How does a binder cover an oily patch of protein while also satisfying the charged side chains and exposed backbone around it? That is the problem posed by this site on the penicillinase repressor, where helices and loops mix methionines and phenylalanines with serines, lysines and glutamates.

Target sequence: MAVPSISELSLLKALWRRQPLSAREIHDAVVEELAWSYSSTRKTLERMLEKNMVRQELRHGVQVYEAVSDKVDTLAAFAHDFGRRVMEIDTPLPVNMFTGSKLVDDAELARLEQLLNDWPDDKDGAP

Starting minibinder, 91 residues: MTLEEIVKEAREAVKNLDIEALKRLIEEADKGRDSVRFELLYVFLSSNAMLMEEMEARGKPSKKEKKELAEKSERPIQGFVELVEEDERMH

Backbone model:
């Protein structure tokens, strides 16, 4: 599973809330958060297509996008990568820190906690 | 507060192991949690505050223990900044 960048995650967040969306609709959903141009949104979507993070479909003459990856699986991979690479910790992130988050509801948080607690972290090549 | 301002003050709070300053910054980050960047900042600051509270709860941390925690907490702040800057170069 590819781990999204911060900006790519913001685009996926818009899609997980409502999909399919056109490039313009995605842009309108993220422009206040990312403060970037429509061209930047389109360029980022093109990169996400290349990485299989989204898929594109033509509907009634308009190109629309859907997220390929499951929301909770993607957030777990991102949180694990962030915790290990950026925070340099050896233990799972305490998922209760996401309490009150606008990214996940309670059911999603419970599943995220399970995934992070079960994440393989030191089993390079071990059967 | 802007993300940059919170990060700047967080560096000082971590350097000084100032839990109360971190708690105030956590409240500032919470205001913007509909943004992925602020959500990550909130989680990061909350994790640092929790570690500092655990150290104080043990009582009488040594000078070495305090220095090690401050150094361990500063590295992720720089990593977060680099992650945000790398993402911004895509625009």
């Amino acid at each position: 599973m590819a781990v999204p960048s911060i900006s790519e995650l913001s685009l996926l967040k818009a899609l997980w809330r409502r999909q399919p969306l056109s490039a313009r609709e995605i842009h309108d959903a993220v422009v206040e958060e990312l403060a970037w141009s429509y061209s930047s949104t389109r360029k980022t979507l093109e990169r996400m297509l290349e990485k299989n993070m989204v898929r594109q479909e033509l509907r009634h003459g308009v190109q629309v996008y859907e997220a390929v990856s499951d929301k909770v699986d993607t957030l777990a991979a991102f949180a694990h990568d962030f915790g290990r690479r950026v925070m340099e910790i050896d233990t799972p992130l305490p998922v209760n820190m996401f309490t009150g988050s606008k990214l996940v509801d309670d059911a999603e948080l419970a599943r995220l906690e399970q995934l992070l607690n079960d994440w393989p972290d030191d089993k390079d090549g071990a059967p | 507060m802007t993300l940059e301002e919170i990060v700047k003050e967080a560096r000082e709070a971590v350097k000084n192991l100032d839990i109360e300053a971190l708690k105030r910054l956590i409240e500032e980050a919470d205001k913007g949690r509909d943004s992925v960047r602020f959500e990550l900042l909130y989680v990061f600051l909350s994790s640092n505050a929790m570690l500092m509270e655990e150290m104080e709860a043990r009582g009488k941390p040594s000078k070495k223990e305090k220095k090690e925690l401050a150094e361990k907490s500063e590295r992720p702040i720089q990593g977060f900044v680099e992650l945000v800057e790398e993402d911004e170069r895509m625009h």

Nothing here is measured in a lab: the structures are predicted, and each effect is judged by how a model rates the interface. Every mutation is in the binder, and each mutant is compared with the template, the best design so far.

## H91Q

Q: Binder H91, at the end of the chain, rests against target W36. Rate H91Q for predicted binding: helps, hurts or neutral?

A: Neutral, so the template stays. Glutamine keeps that contact and hydrogen-bonds to target S7, perhaps merely replacing bonds to water.

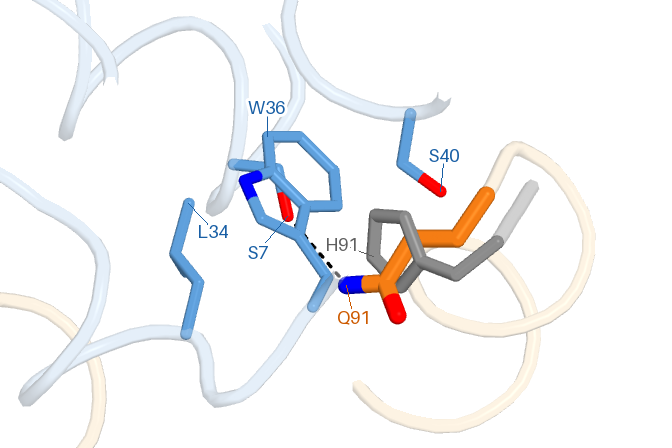
H91Q, with the old side chain gray, the new one orange, and target S7, L34, W36 and S40 blue. The close-ups each come from a single predicted structure, whose polar contacts are dashed; some don't hold up in repeat predictions, and the text doesn't count them.

## G79W

Q: Binder G79, in helix 4, grazes target V86. A colleague expects G79W to bind more poorly. Is that so?

A: No, predicted binding is comparable. Tryptophan reaches target F78, F82 and V86, but contacts lost elsewhere with target M87, M97 and T99 may offset that.

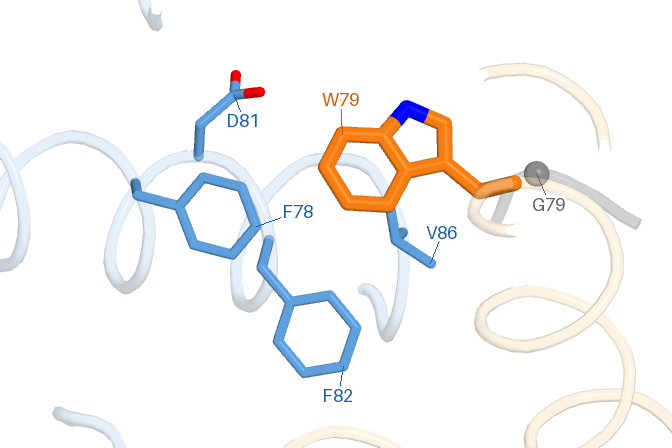
G79W beside target F78, D81, F82 and V86.

## S47Y

Q: Binder S47, in helix 3, touches target M97. Does S47Y tighten or loosen the modelled complex?

A: It tightens it greatly, and this mutant becomes the template. Tyrosine lies against target M87, I89 and P94, while binder V43 gains target L93. The ring probably covers a hydrophobic patch that serine is too small to reach.

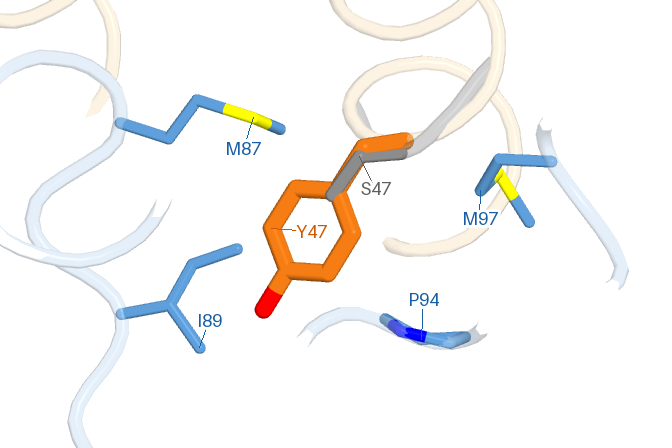
S47Y among target M87, I89, P94 and M97.

## P76Q

Q: Binder P76, in helix 4, meets target M87. Claim: P76Q makes a better binder. Agree or disagree?

A: Disagree; it is predicted to be about equal and is not kept. Glutamine retains the contact and adds a hydrogen bond to that residue's backbone, with no evident benefit.

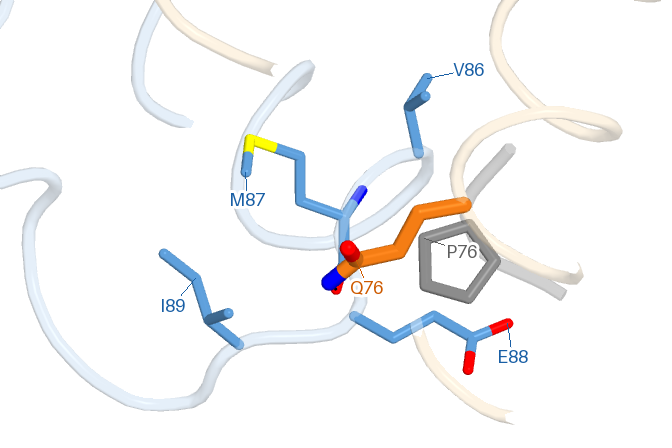
P76Q near target V86, M87, E88 and I89.

## V84T

Q: Binder V84, in helix 4, only brushes target I6. Does V84T weaken the predicted interaction?

A: Yes, it does. Threonine makes the same faint contact, so the contacts do not explain the loss.

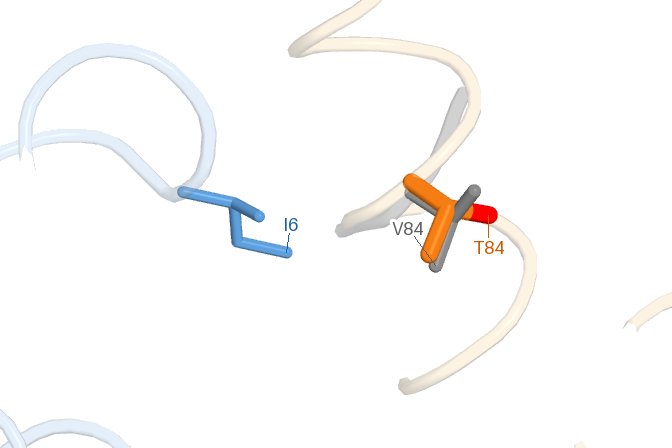
V84T next to target I6.

## Y42E

Q: Binder Y42, in helix 3, skims target M97 and T99. Does Y42E leave binding intact?

A: No, predicted binding suffers badly. Glutamate just reaches target G100, while binder L40 loses target F82 and binder V43 loses target L93. Tyrosine may help position its helix despite having little direct contact.

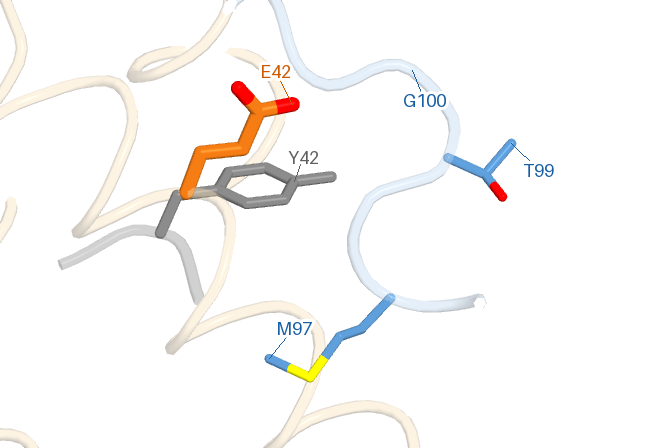
Y42E with target M97, T99 and G100.

## L83E

Q: Binder L83, in helix 4, sits against target I6 and F82. Is L83E predicted to help, hurt or be neutral?

A: It hurts. Glutamate keeps target I6, meets V86 and forms a salt bridge with R85, but leaves F82. The ion pair apparently cannot repay putting a charge among oily side chains.

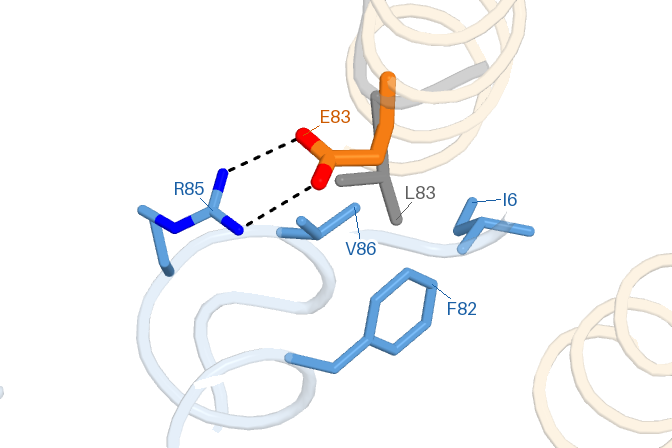
L83E among target I6, F82, R85 and V86.

## S35H

Q: Binder S35, in a loop, contacts target E33. My colleague thinks S35H binds less well. What is your opinion?

A: Computed binding is comparable, and the template stands. Histidine touches the same glutamate, suggesting some freedom of size here.

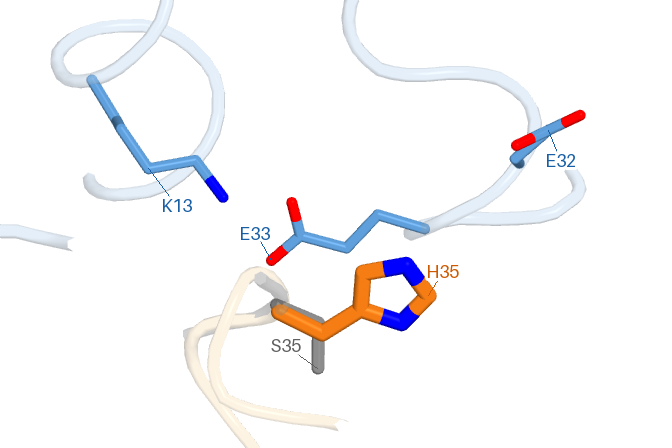
S35H near target K13, E32 and E33.

## F80R

Q: Binder F80, in helix 4, leans on target F82. In the model, does F80R tighten or loosen the complex?

A: It loosens it severely. The mutant cannot be placed reliably, so its contacts are unknown. Trading an aromatic pairing for a charge is a plausible cause.

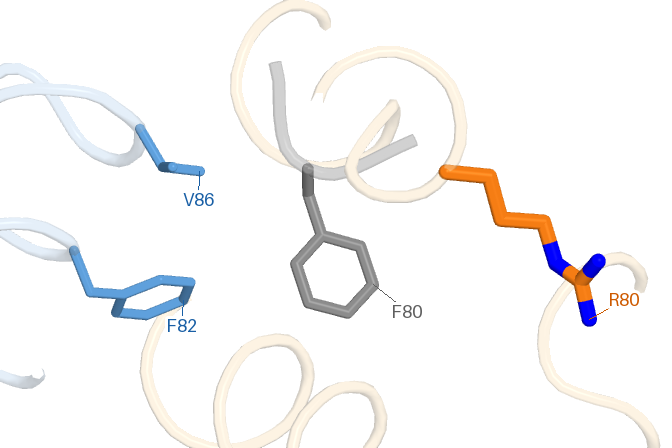
F80R laid onto the template's pose, with target F82 and V86.

## Y47R

Q: Binder Y47 covers target M87, I89 and P94. Claim: Y47R binds better than the template. Do you agree?

A: Disagree; it is predicted to bind far worse. Arginine touches target M87 and M97 but gives up I89 and P94. A long, charged chain seems a poor substitute for a ring.

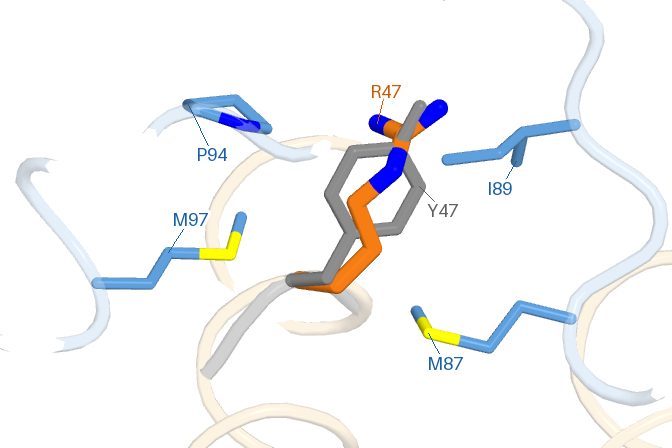
Y47R with target M87, I89, P94 and M97.

## Y47D

Q: Does Y47D, which replaces the same tyrosine on the same patch, weaken the interaction?

A: Yes, the predicted interaction weakens sharply. Aspartate retains only target M87. With both charges failing and serine far behind tyrosine, the patch probably needs a broad, uncharged surface.

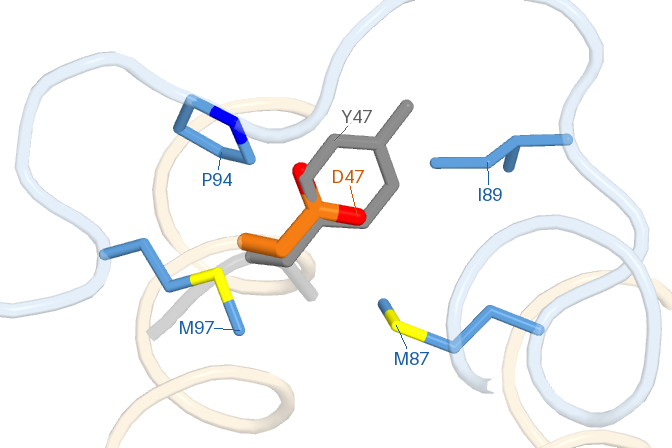
Y47D with target M87, I89, P94 and M97.

## E39N

Q: Binder E39, in helix 3, hydrogen-bonds to target S101 and touches L103. Is binding intact after E39N?

A: No, modelled binding is greatly impaired. Asparagine makes only glancing contact with target M97, F98 and S101, and binder R33 loses its bond to target T99. Holding this target loop likely takes glutamate's reach, its charge, or both.

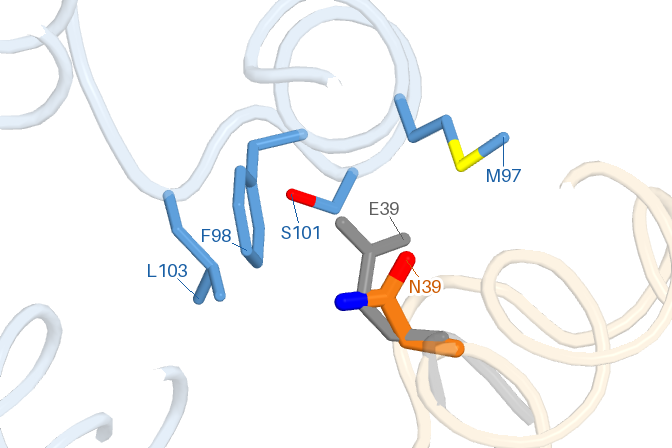
E39N beside target M97, F98, S101 and L103.

## M90D

Q: Binder M90, in helix 4, hydrogen-bonds through its backbone to target R47. How do you rate M90D: helpful, harmful or neutral?

A: Neutral in the prediction, and not kept. Aspartate makes the same backbone bond, which may be why the side chain matters little.

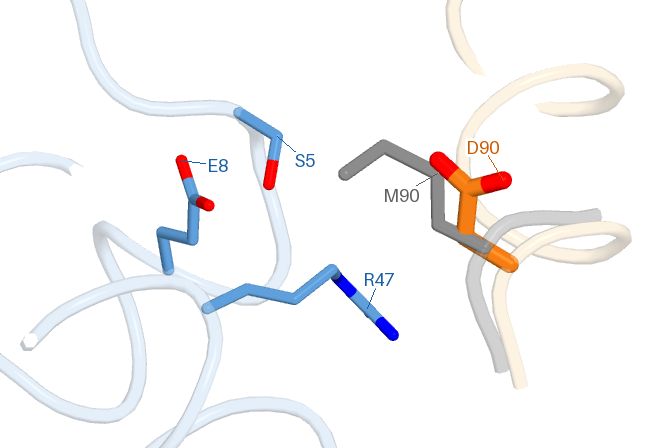
M90D near target S5, E8 and R47.

## M50I

Q: Binder M50, in helix 3, spans target P94 and M97. Is my colleague justified in expecting poorer binding from M50I?

A: Yes, predicted binding falls. Isoleucine keeps target M97 but loses P94, probably because its branched side chain lacks methionine's reach.

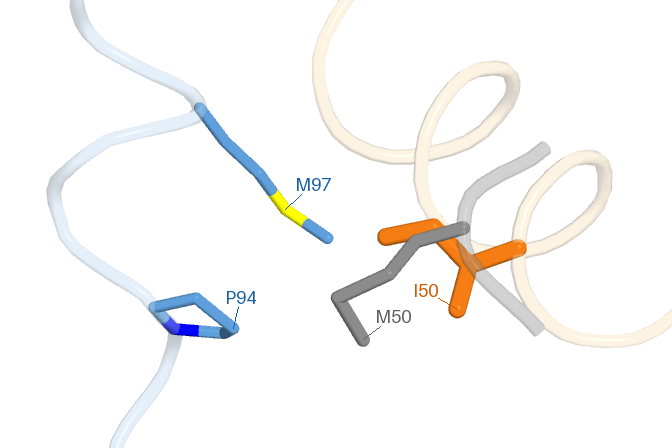
M50I beside target P94 and M97.

## R33S

Q: Binder R33, in a loop, donates a hydrogen bond to the backbone of target T99. Is the computed complex tighter or looser with R33S?

A: Looser. Serine finds no lasting contact, and binder E39 trades its bond to target S101 for a salt bridge with K13. Arginine may help keep this polar network aligned.

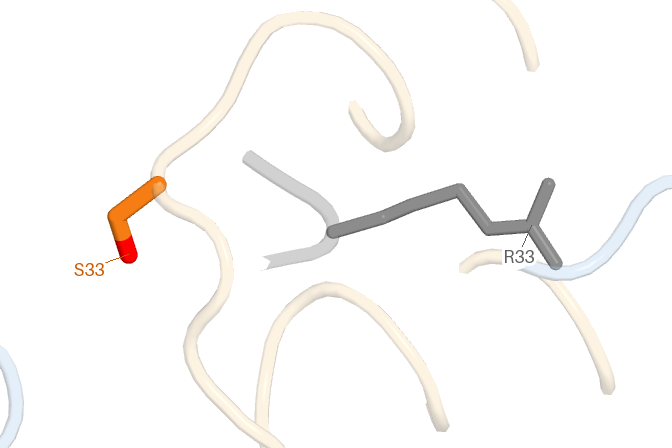
R33S, with the old binder laid onto the new pose and no target residue close enough to draw.

## R33V

Q: R33V replaces that same arginine, the partner of target T99. Claim: it improves binding. Agree or disagree?

A: Disagree; predicted binding is worse. Valine also has no stable partner, and binder E39 again leaves target S101. Polar or oily, a short side chain seems unable to bridge the gap.

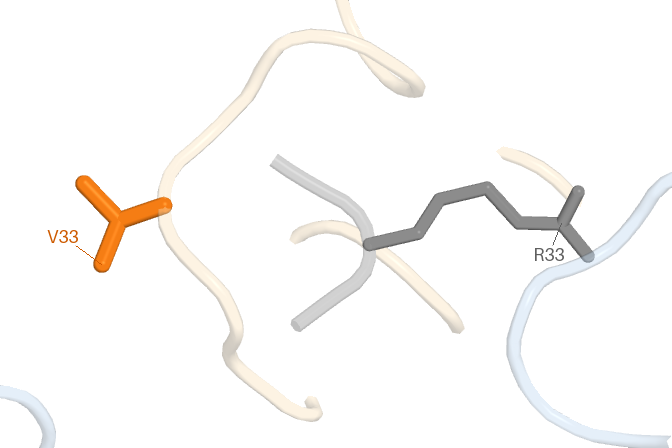
R33V, with the old binder laid onto the new pose and no target residue within drawing range.

## F44W

Q: Binder F44, in helix 3, rests on target M87. Does F44W weaken the modelled interaction?

A: Yes. Tryptophan still meets that methionine, though binder M90 loses its bond to target R47. The local contacts offer no explanation; the larger ring may fit less comfortably.

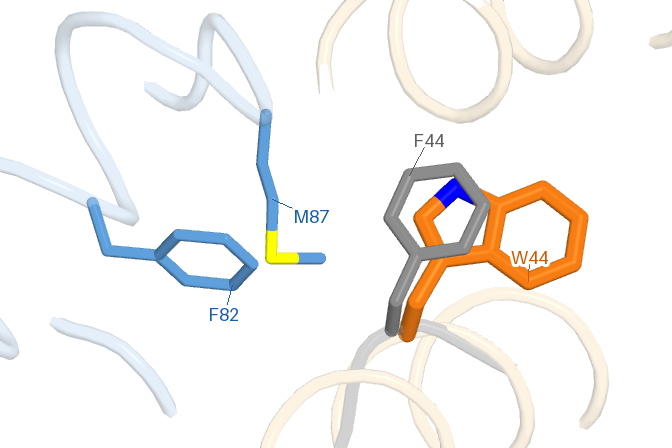
F44W next to target F82 and M87.

## V43K

Q: Binder V43, in helix 3, nestles among target L93, M97 and F98. Does V43K preserve binding?

A: No, predicted binding drops steeply. Lysine keeps target M97 and bonds to the backbone of N96 and T99, but abandons L93 and F98. Those bonds probably cannot make up for the lost hydrophobic fit.

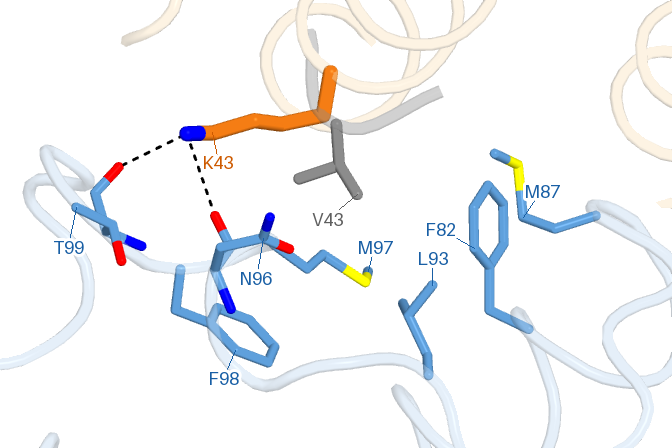
V43K among target residues including L93, N96, M97, F98 and T99.

## G79N

Q: Binder G79 still has only a faint contact with target V86. Rate G79N: helps, hurts or neutral?

A: It helps predicted binding, and this mutant becomes the template. Asparagine lies against target V86 and hydrogen-bonds to E88 and the backbone of R85 and V86; binder F80 also gains target V86. Since tryptophan's bulk is neutral here, the gain likely comes from satisfying polar groups at the end of the target's helix.

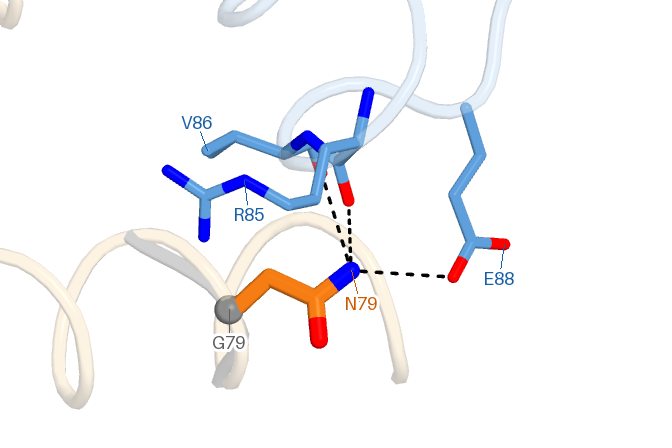
G79N beside target R85, V86 and E88.

## What this target wants

The best design of the series is S47Y+G79N, predicted to bind far better than the start, with a confidently modelled interface.

Final sequence: MTLEEIVKEAREAVKNLDIEALKRLIEEADKGRDSVRFELLYVFLSYNAMLMEEMEARGKPSKKEKKELAEKSERPIQNFVELVEEDERMH

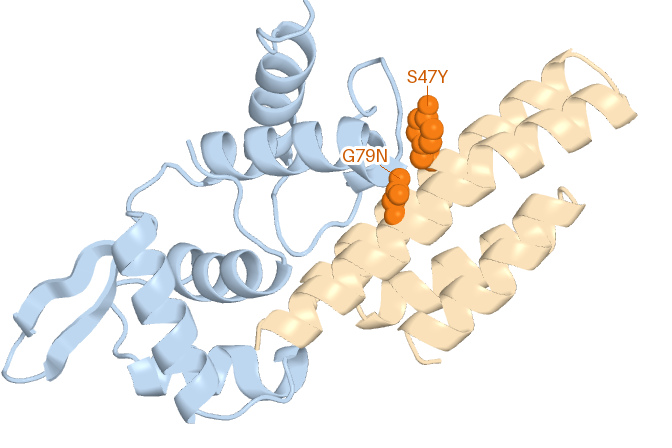
The whole final complex, with the target pale blue, the binder pale orange and the side chains of S47Y+G79N as orange spheres.

The predictions favor a hydrophobic face built from two binder helices. In helix 3, that means an aromatic Y47 over target M87, I89 and P94, a compact V43 against target L93, M97 and F98, and a flexible M50 reaching target P94. Binder F44 fares better than tryptophan, and Y42 far better than glutamate. In helix 4, binder F80 and L83 supply oily contact with target F82, and nearby V84 of the binder is preferred to threonine.

Around this face, the predictions favor polar side chains of suitable reach: binder R33 to the backbone of target T99, binder E39 to target S101, and binder N79 to target R85, V86 and E88. Binder positions 35, 76, 90 and 91 each tolerate the one substitution tried.

They disfavor charges at binder positions 43, 47, 80 and 83, and shorter side chains at 33, 39 and 50. A new hydrogen bond or salt bridge is no assurance of better predicted binding, least of all when it costs hydrophobic contact.